The target is a dehydratase from an Actinomycetota bacterium.

Target sequence: MTLISYCDLHVGLELPAQEFVFTRVDLIKYAGASGDFNVIHWNERVATEVGLPSVIAHGMLTMGTVIRVVTDWLGDPGKITSYSARFTRPIPVPDSDEGATIKVTAKITELLENNQAVISILAIHNDVTVLAKTVVTVTLAS

Starting binder sequence: DEPFRIKIEYDPKDPGTPTITMSGNSKFLKLMIIIDEILSGKGYSRETVERIFDEVLEELKKKGEDEDVEVVKKFLKALLRFLQ

Here is the predicted structure of the unmutated complex.
């Protein structure tokens, strides 16, 4: 049995944790592909002038990265029925090969009718929460 | 049959901490998640990507969402170049 079954879940079940890294090149690639060329994602002078700590990662890039903690576990992103992200801090991405590391954990917080489960995602950068109250709803097989 | 929604909420005094919610029509939600996953490094076949985009485009065309059709087409074109 390689598929996740609803009946095997319990509130508090932790999904496998993952780490992800953003580099300045990653942000440039995302800008080109998404069309989001807001200068705060590539120009340090402008980012710092508007009060940000540095160039920061795109919110949608972050969402598409951290959701892998759920979709790798599920095997099928089509089972996701809602996805809400609360960004609590910007994610500064240094001009370095090491980049910014995001540690992501997730757990089941609710079991609902019709084989639905609610998953809470937590993302940490440099021991600081950057995503909190981030919630994914999925529909599972029995 | 819920409509697909993207809701962005932020405080103008603190624009770096938005809340972004995607919900509703599972086909469009699936599309947006797949796009973001591919751009973050997860591989999907070109055929799978094209099939999912075609499904969403057909739904948008039926609803007369011409501006959204053009946006989705631009993302598909850019994404396919990335997947080469």
């Amino acid at each position: 049995m390689t598929l996740i079954s609803y009946c095997d879940l319990h509130v508090g079940l932790e999904l496998p944790a993952q780490e992800f890294v953003f580099t300045r090149v990653d942000l440039i690639k995302y800008a080109g592909a998404s069309g989001d060329f807001n200068v705060i994602h590539w120009n340090e002078r402008v980012a710092t002038e508007v009060g940000l700590p540095s160039v920061i990662a795109h919110g949608m890039l972050t969402m598409g990265t951290v959701i892998r903690v759920v979709t790798d576990w599920l095997g099928d992103p089509g089972k996701i029925t809602s996805y809400s992200a609360r960004f609590t801090r910007p994610i500064p991405v240094p001009d370095s090969d090491e980049g910014a590391t995001i540690k992501v954990t997730a757990k089941i917080t609710e079991l609902l009718e019709n084989n639905q489960a609610v998953i809470s995602i937590l993302a940490i950068h440099n021991d600081v929460t950057v995503l909190a109250k981030t919630v994914v709803t999925v529909t599972l097989a029995s | 049959d819920e409509p697909f929604r993207i809701k962005i909420e932020y405080d103008p005094k603190d624009p770096g901490t938005p809340t972004i919610t995607m919900s509703g029509n599972s086909k469009f939600l699936k599309l947006m998640i797949i796009i973001d996953e591919i751009l973050s490094g997860k591989g999907y076949s070109r055929e799978t990507v094209e099939r999912i985009f075609d499904e969403v485009l057909e739904e948008l065309k039926k609803k007369g969402e011409d501006e959204d059709v053009e946006v989705v087409k631009k993302f598909l074109k850019a994404l396919l170049r990335f997947l080469q």

All structures and binding outcomes described here are computed predictions, not measurements.

Round 1 changes the binder's serine 40 to alanine, in the first helix, where the serine rests against the target's Gly64 and Thr65. Predicted affinity rises, and this design becomes the running best. Ala40 keeps the Gly64 contact, and its backbone forms a hydrogen bond with target Arg68. A glycine leaves the face of a helix exposed, and a methyl group probably suits that close approach better than a hydroxyl that must shed water.

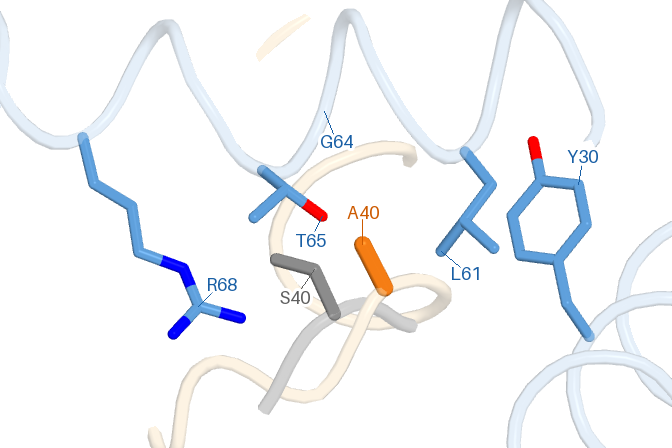
Serine 40 (gray) to alanine (orange), with the target's Tyr30, Leu61, Gly64, Thr65 and Arg68 in blue. Each close-up shows one of several predicted models, with close polar atoms joined by dashes; the text follows the consensus of the predictions, so the two can differ.

Round 2 takes serine 23 to threonine, at a position in the binder's second strand that touches target Ser82. Predicted affinity is essentially unchanged, so the serine stays. Thr23 has no lasting contact with the target, and binder Met22 loses touch with target Met60, which suggests that neither contact counts for much.

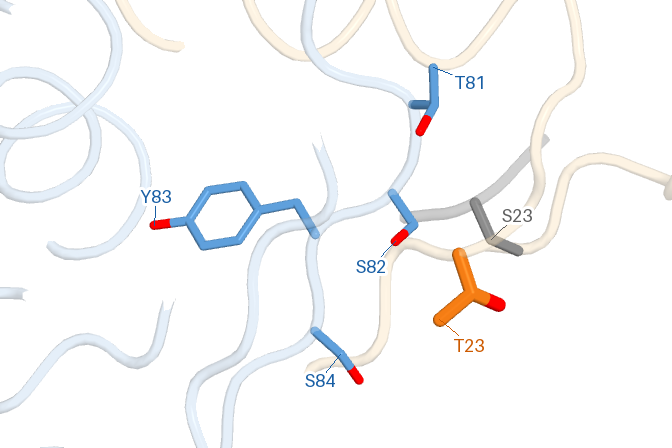
Serine 23 to threonine, beside target residues Thr81 to Tyr83 and Ser84.

In round 3 the replacement is isoleucine 20 to arginine. This second-strand isoleucine sits against the target's Gly59, Met60, Met63 and Phe87 and shares a backbone hydrogen bond with Ala85. The change is expected to reduce affinity and is discarded. The binder can no longer be placed reliably, plausibly because a long, charged side chain is hard to bury in a nonpolar pocket.

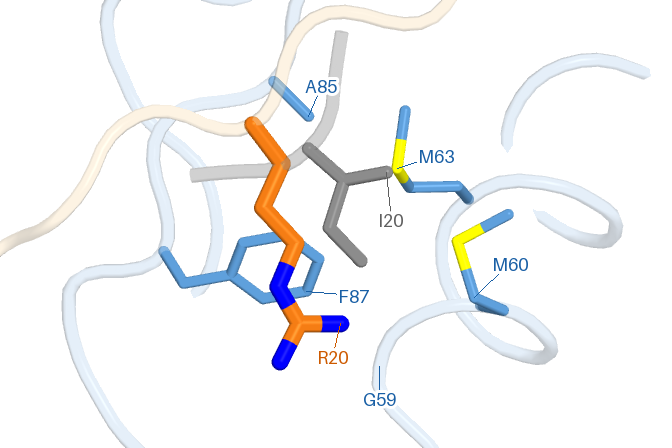
Isoleucine 20 to arginine, with the target's Gly59, Met60, Met63, Ala85 and Phe87.

Round 4 converts aspartate 36 to leucine in the first helix. The aspartate lies against target Met60 and Gly64, hydrogen bonding to Tyr30 and to the Gly64 backbone. Predicted affinity rises, and the leucine is carried forward. Leu36 touches Met60, while both hydrogen bonds disappear, as does the one between binder Ala40 and target Arg68. The aspartate's bonds may not have repaid the cost of holding a charge against a largely hydrophobic surface.

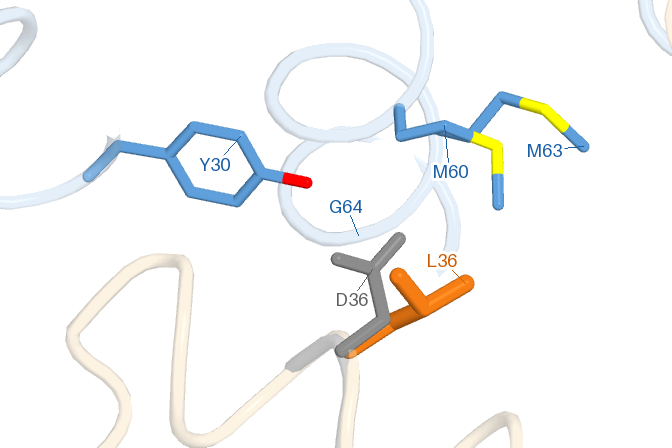
Aspartate 36 to leucine, near the target's Tyr30, Met60, Met63 and Gly64.

Round 5 combines threonine 19 to tyrosine, leucine 29 to tyrosine and glutamate 37 to threonine. On the second strand, Thr19 only grazes target Ser84, Ala85 and Arg86. In the first helix, Leu29 meets target Ile80 and Thr81, while Glu37 lies along target Ile67, Arg68 and Thr71, hydrogen bonding to the last. Predicted affinity falls sharply, and all three are dropped. No dependable model of the complex emerges. Crowding at position 29 or loss of the glutamate's reach could be responsible, but the effects cannot be separated.

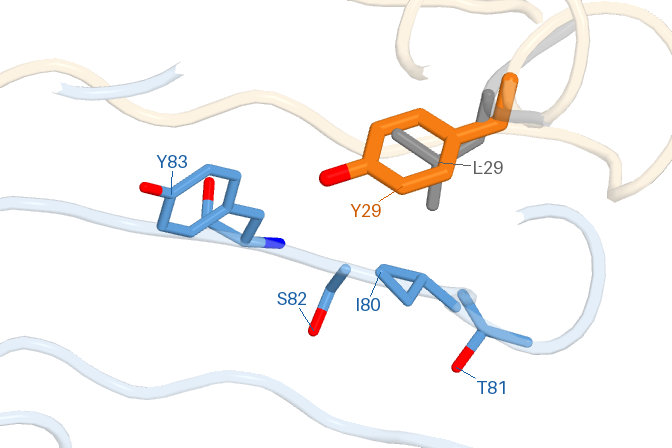
Leucine 29 to tyrosine, with the target's Ile80, Thr81, Ser82 and Tyr83.

Round 6 changes lysine 42 to arginine in the loop after the first helix. The lysine forms a salt bridge with target Asp72 while lying against the similarly charged Arg68. Predicted affinity holds about level, and the running best stands. Arg42 keeps these contacts and adds a hydrogen bond to target Thr71, while binder Ile33 parts from target Ile67. The arrangement of charges is the same, which may be why little changes.

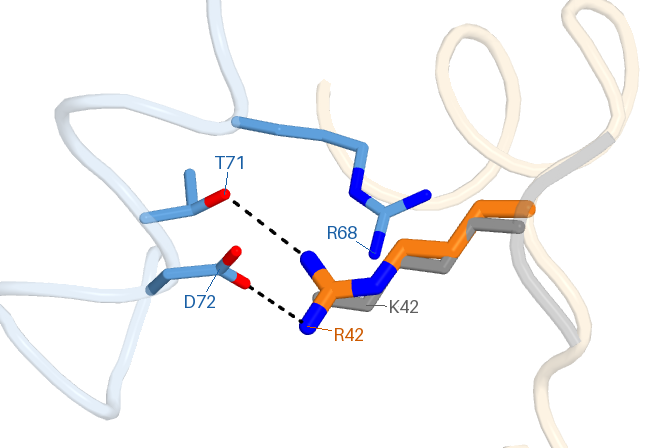
Lysine 42 to arginine, with the target's Arg68, Thr71 and Asp72.

Round 7 brings isoleucine 20 to valine, leucine 39 to lysine and phenylalanine 82 to leucine. Ile20 occupies the pocket by target Met63 and Phe87. Leu39, in the first helix, touches target Tyr30, Ala33 and Ser34, and Phe82, in the third, also reaches Ala33. Together the replacements are expected to enhance affinity, and they enter the running best. The new side chains keep nearly the same partners, though Val20 no longer reaches Gly59, and the binder's Thr17 and Thr19 gain contacts with target Arg86. Valine preserves nonpolar character, and lysine's hydrocarbon stem can stand in for leucine, but no single replacement can be credited.

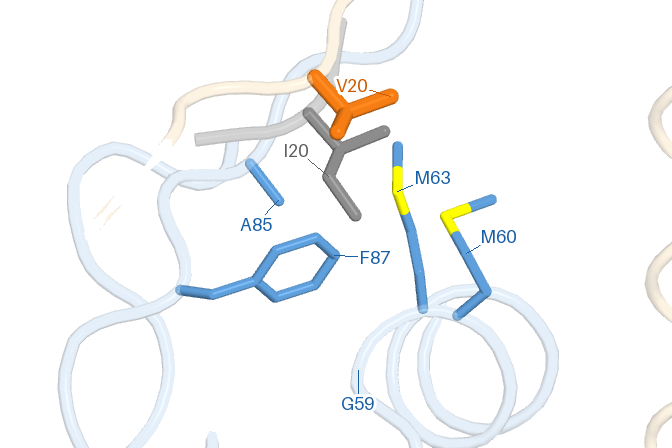
Isoleucine 20 to valine, among the target's Gly59, Met60, Met63, Ala85 and Phe87.

Round 8 changes methionine 22 to glycine, leucine 36 to serine, glutamate 37 to methionine and alanine 40 to glutamine. Met22 touches target Met63 and pairs its backbone with Tyr83, and the three helix residues together cover target Met60, Met63, Gly64, Ile67 and Thr71. A large fall in predicted affinity follows, and the set is rejected. The binder's position becomes uncertain. Stripping away two hydrophobic side chains while adding bulk opposite Gly64 is a plausible cause.

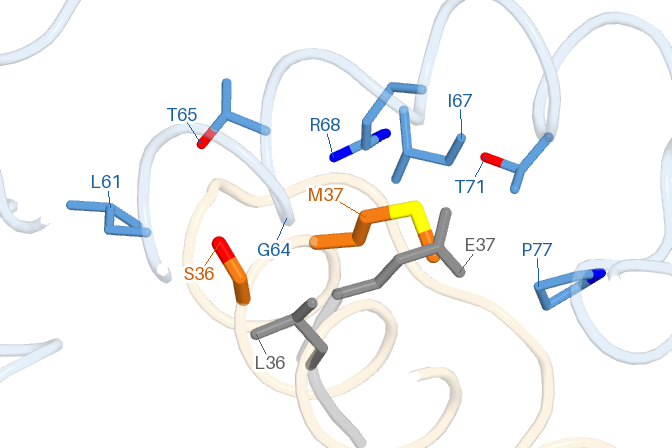
Glutamate 37 to methionine and leucine 36 to serine, with target residues including Gly64, Ile67, Arg68 and Thr71.

Round 9 tries leucine 36 to isoleucine, lysine 42 to glutamate and tyrosine 44 to tryptophan. Leu36 contacts target Met60, Met63 and Gly64, Lys42 pairs with target Asp72, and the loop residue Tyr44 brushes target Pro77. Predicted affinity falls steeply, leaving the running best in place. Glu42 makes a salt bridge with target Arg68 and Trp44 meets Thr71 and Pro77, but Ile36 retains only Gly64. The Asp72 bridge is gone, as is one from binder Lys30 to target Asp76. These losses may together outweigh the new contacts.

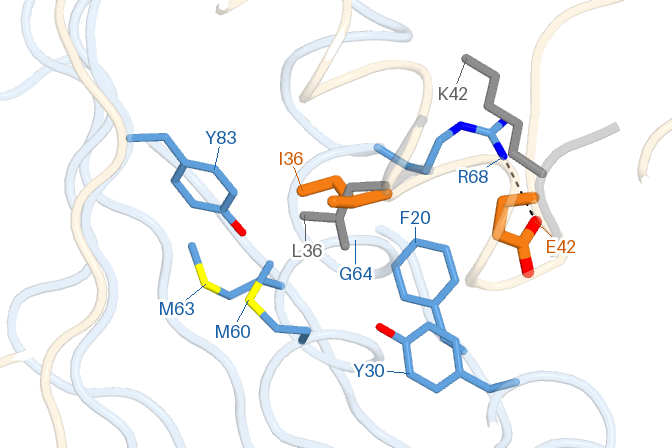
Leucine 36 to isoleucine and lysine 42 to glutamate, with target residues including Met60, Met63, Gly64 and Arg68.

Round 10 repeats lysine 42 to arginine on the present running best, where the lysine still adjoins target Arg68 and Asp72. No appreciable change in affinity is predicted, and lysine remains. The hydrogen bond to target Thr71 appears again, perhaps merely replacing one to water.

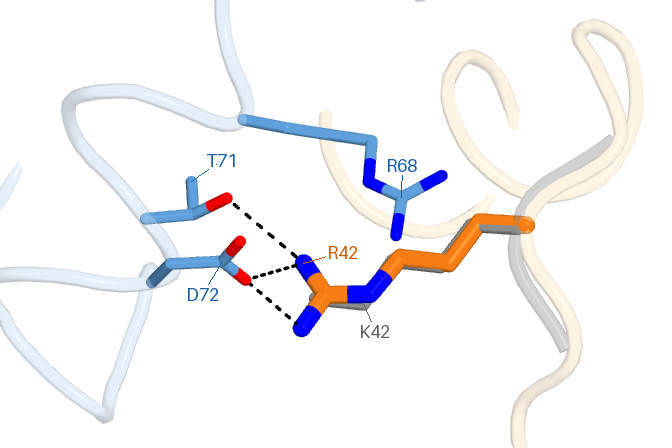
Lysine 42 to arginine, beside target Arg68, Thr71 and Asp72.

Round 11 takes leucine 29 to arginine, where the first helix leans on target Ile80 and Thr81. This is expected to reduce affinity and is not kept. Arg29 holds both contacts and adds hydrogen bonds to the target backbone at Gly78 and Ile80, while binder Lys30 loses contact with target Pro77. The new bonds probably fail to offset the cost of drawing a charged group out of water.

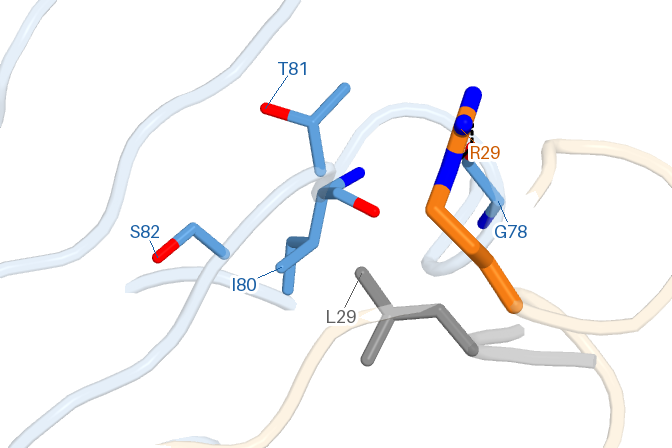
Leucine 29 to arginine, with the target's Gly78, Ile80, Thr81 and Ser82.

Round 12 pairs alanine 40 to aspartate with tyrosine 44 to phenylalanine. Ala40 sits against target Gly64, and Tyr44 has only a glancing contact with target Pro77. Predicted affinity falls a long way, and neither is retained. Asp40 forms a salt bridge with target Arg68 but leaves Gly64, and Phe44 finds no steady partner. The binder's Ile33, Lys39 and Lys42 lose their respective contacts with target Ile80, Ala33 and Arg68, suggesting that the helix is displaced, possibly by the aspartate.

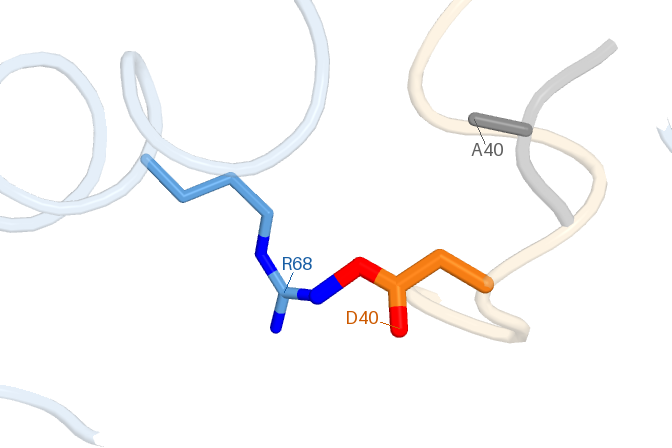
Alanine 40 to aspartate near target Arg68, with the earlier binder superimposed on the new pose.

Round 13 introduces threonine 21 to leucine, leucine 29 to isoleucine and alanine 40 to isoleucine. Thr21, on the second strand, hydrogen bonds to target Ser84, Leu29 touches target Ile80 and Thr81, and Ala40 faces target Gly64. The combination is expected to reduce affinity greatly and is set aside. The prediction settles on no trustworthy arrangement. Leucine cannot make the threonine's side-chain hydrogen bond, and isoleucine may be too large at position 40, though neither cause is isolated.

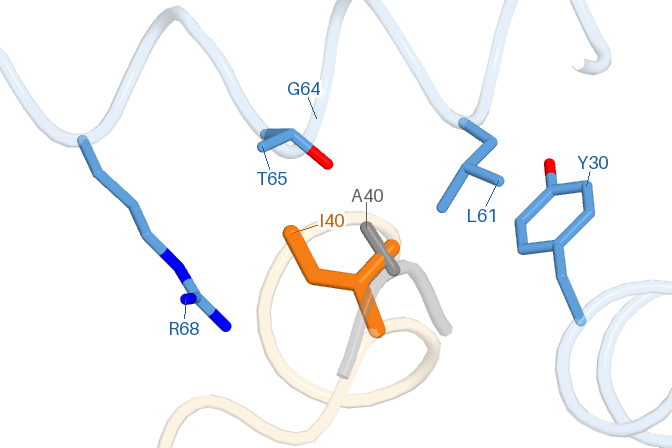
Alanine 40 to isoleucine, with the target's Tyr30, Leu61, Gly64, Thr65 and Arg68.

Round 14 joins proline 18 to valine with lysine 42 to arginine. Pro18, on the second strand, shares a backbone hydrogen bond with target Phe87, and Lys42 bridges to target Asp72. Predicted affinity scarcely moves, so the running best is unchanged. Val18 keeps the backbone bond, which needs no particular side chain, and Arg42 again reaches target Thr71. Gains elsewhere may balance the loss of the hydrogen bond from binder Thr17 to target Arg86.

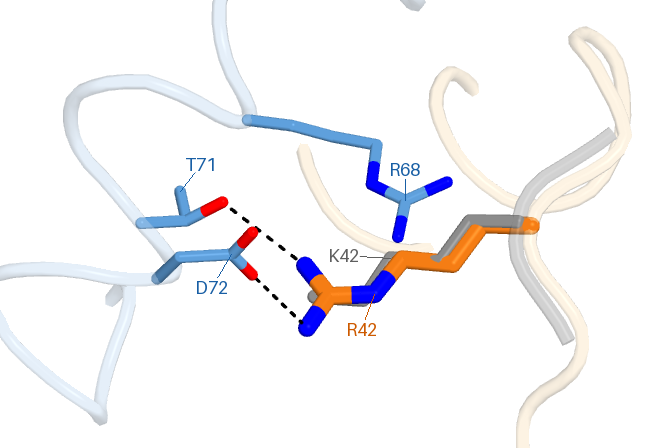
Lysine 42 to arginine, shown with Arg68, Thr71 and Asp72 of the target.

Round 15 changes threonine 17 to isoleucine, proline 18 to valine, isoleucine 52 to tyrosine and glutamate 70 to arginine. The loop residue Thr17 hydrogen bonds to target Arg86 and touches Phe87 and Thr88, and Pro18 pairs with Phe87. Ile52 and Glu70, in the binder's second and third helices, have no persistent target contact. Predicted affinity rises, and all four are carried forward. Ile17 touches only Arg86, Val18 keeps the backbone bond, Tyr52 skims target Gly75 and Pro77, and Arg70 has no steady partner on the target. The contacts do not clearly explain the gain.

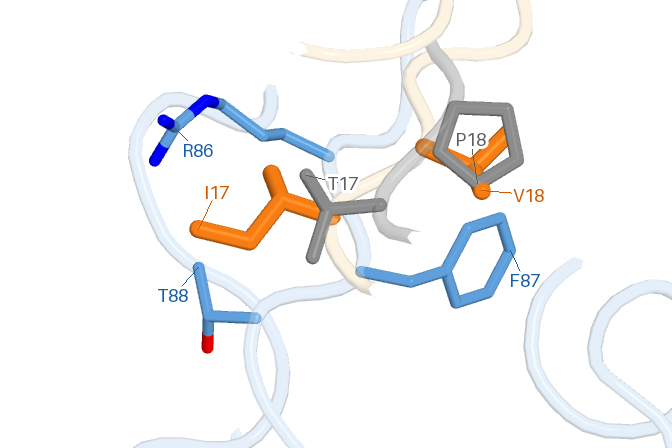
Threonine 17 to isoleucine and proline 18 to valine, beside the target's Arg86, Phe87 and Thr88.

Round 16 makes a single replacement, alanine 40 to valine, opposite target Gly64. Predicted affinity falls, and alanine stays. Val40 touches more of the target, adding Tyr30 and Leu61, but its branched side chain probably holds the two helices apart and is itself less suited to a helix.

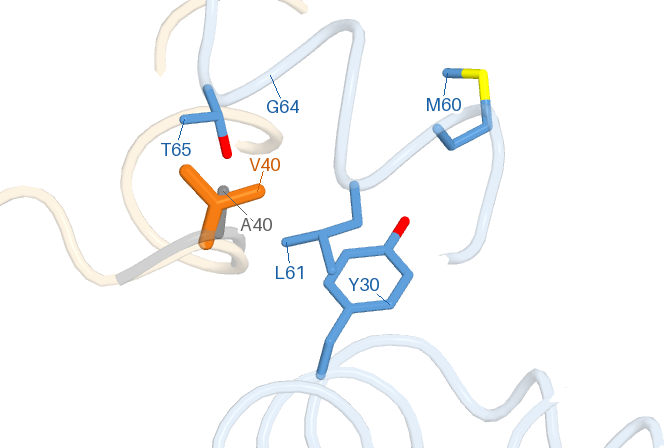
Alanine 40 to valine, with the target's Tyr30, Met60, Leu61, Gly64 and Thr65.

Round 17 combines isoleucine 6 to methionine with lysine 30 to arginine. Ile6, in the first strand, makes no stable target contact, while Lys30, in the first helix, bridges to target Asp76 and lies against Pro77 and Gly78. The pair is expected to enhance affinity and is kept. Met6 just reaches target Met60, and Arg30 has the same partners as the lysine. These small differences leave the source of the gain unclear.

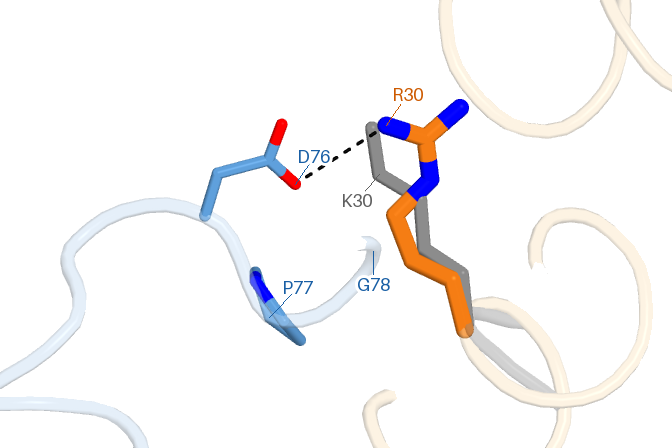
Lysine 30 to arginine, with the target's Asp76, Pro77 and Gly78.

The design from round 17 is the best overall, with a confidently modelled interface and a predicted affinity far above that of the starting binder.

Final binder sequence: DEPFRMKIEYDPKDPGIVTVTMSGNSKFLRLMIIILEIKAGKGYSRETVERYFDEVLEELKKKGEDEDVRVVKKFLKALLRLLQ

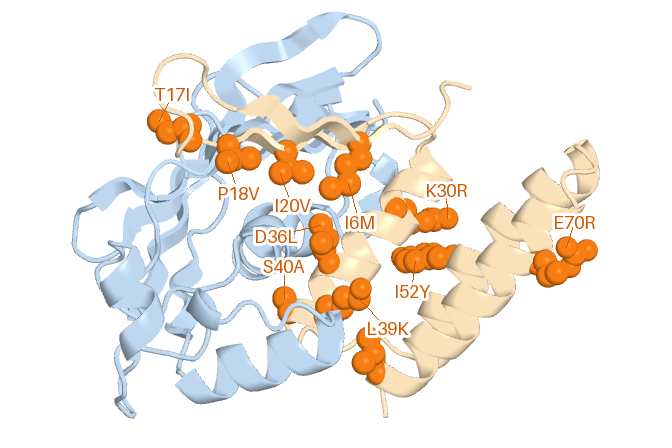
The final complex, with the target in pale blue, the binder in pale orange and side chains that differ from the start as orange spheres.

The predictions favor a binder that pairs a strand with the target's strand and lays a helix across the neighboring helical surface. Binder positions 18, 20 and 22 make backbone hydrogen bonds to target Phe87, Ala85 and Tyr83, and binder Thr21 adds a bond to target Ser84. Position 20 suits a nonpolar side chain such as valine or isoleucine, and in the final design both it and Met22 rest against target Met63.

Along the binder's helix, the favored choices are leucine at 29 against target Ile80, leucine at 36 against target Met60, and a small alanine at 40 opposite target Gly64. Around them, the best design keeps Glu37 bonded to target Thr71, Lys39 against target Tyr30 and Ala33, and positive charges at 30 and 42 facing target Asp76 and Asp72, although the need for each is not established separately.

The predictions disfavor arginine at 20 or 29, aspartate at 36, and side chains larger than alanine at 40. They also give little reason to pursue an extra hydrogen bond or salt bridge at the expense of a close nonpolar fit.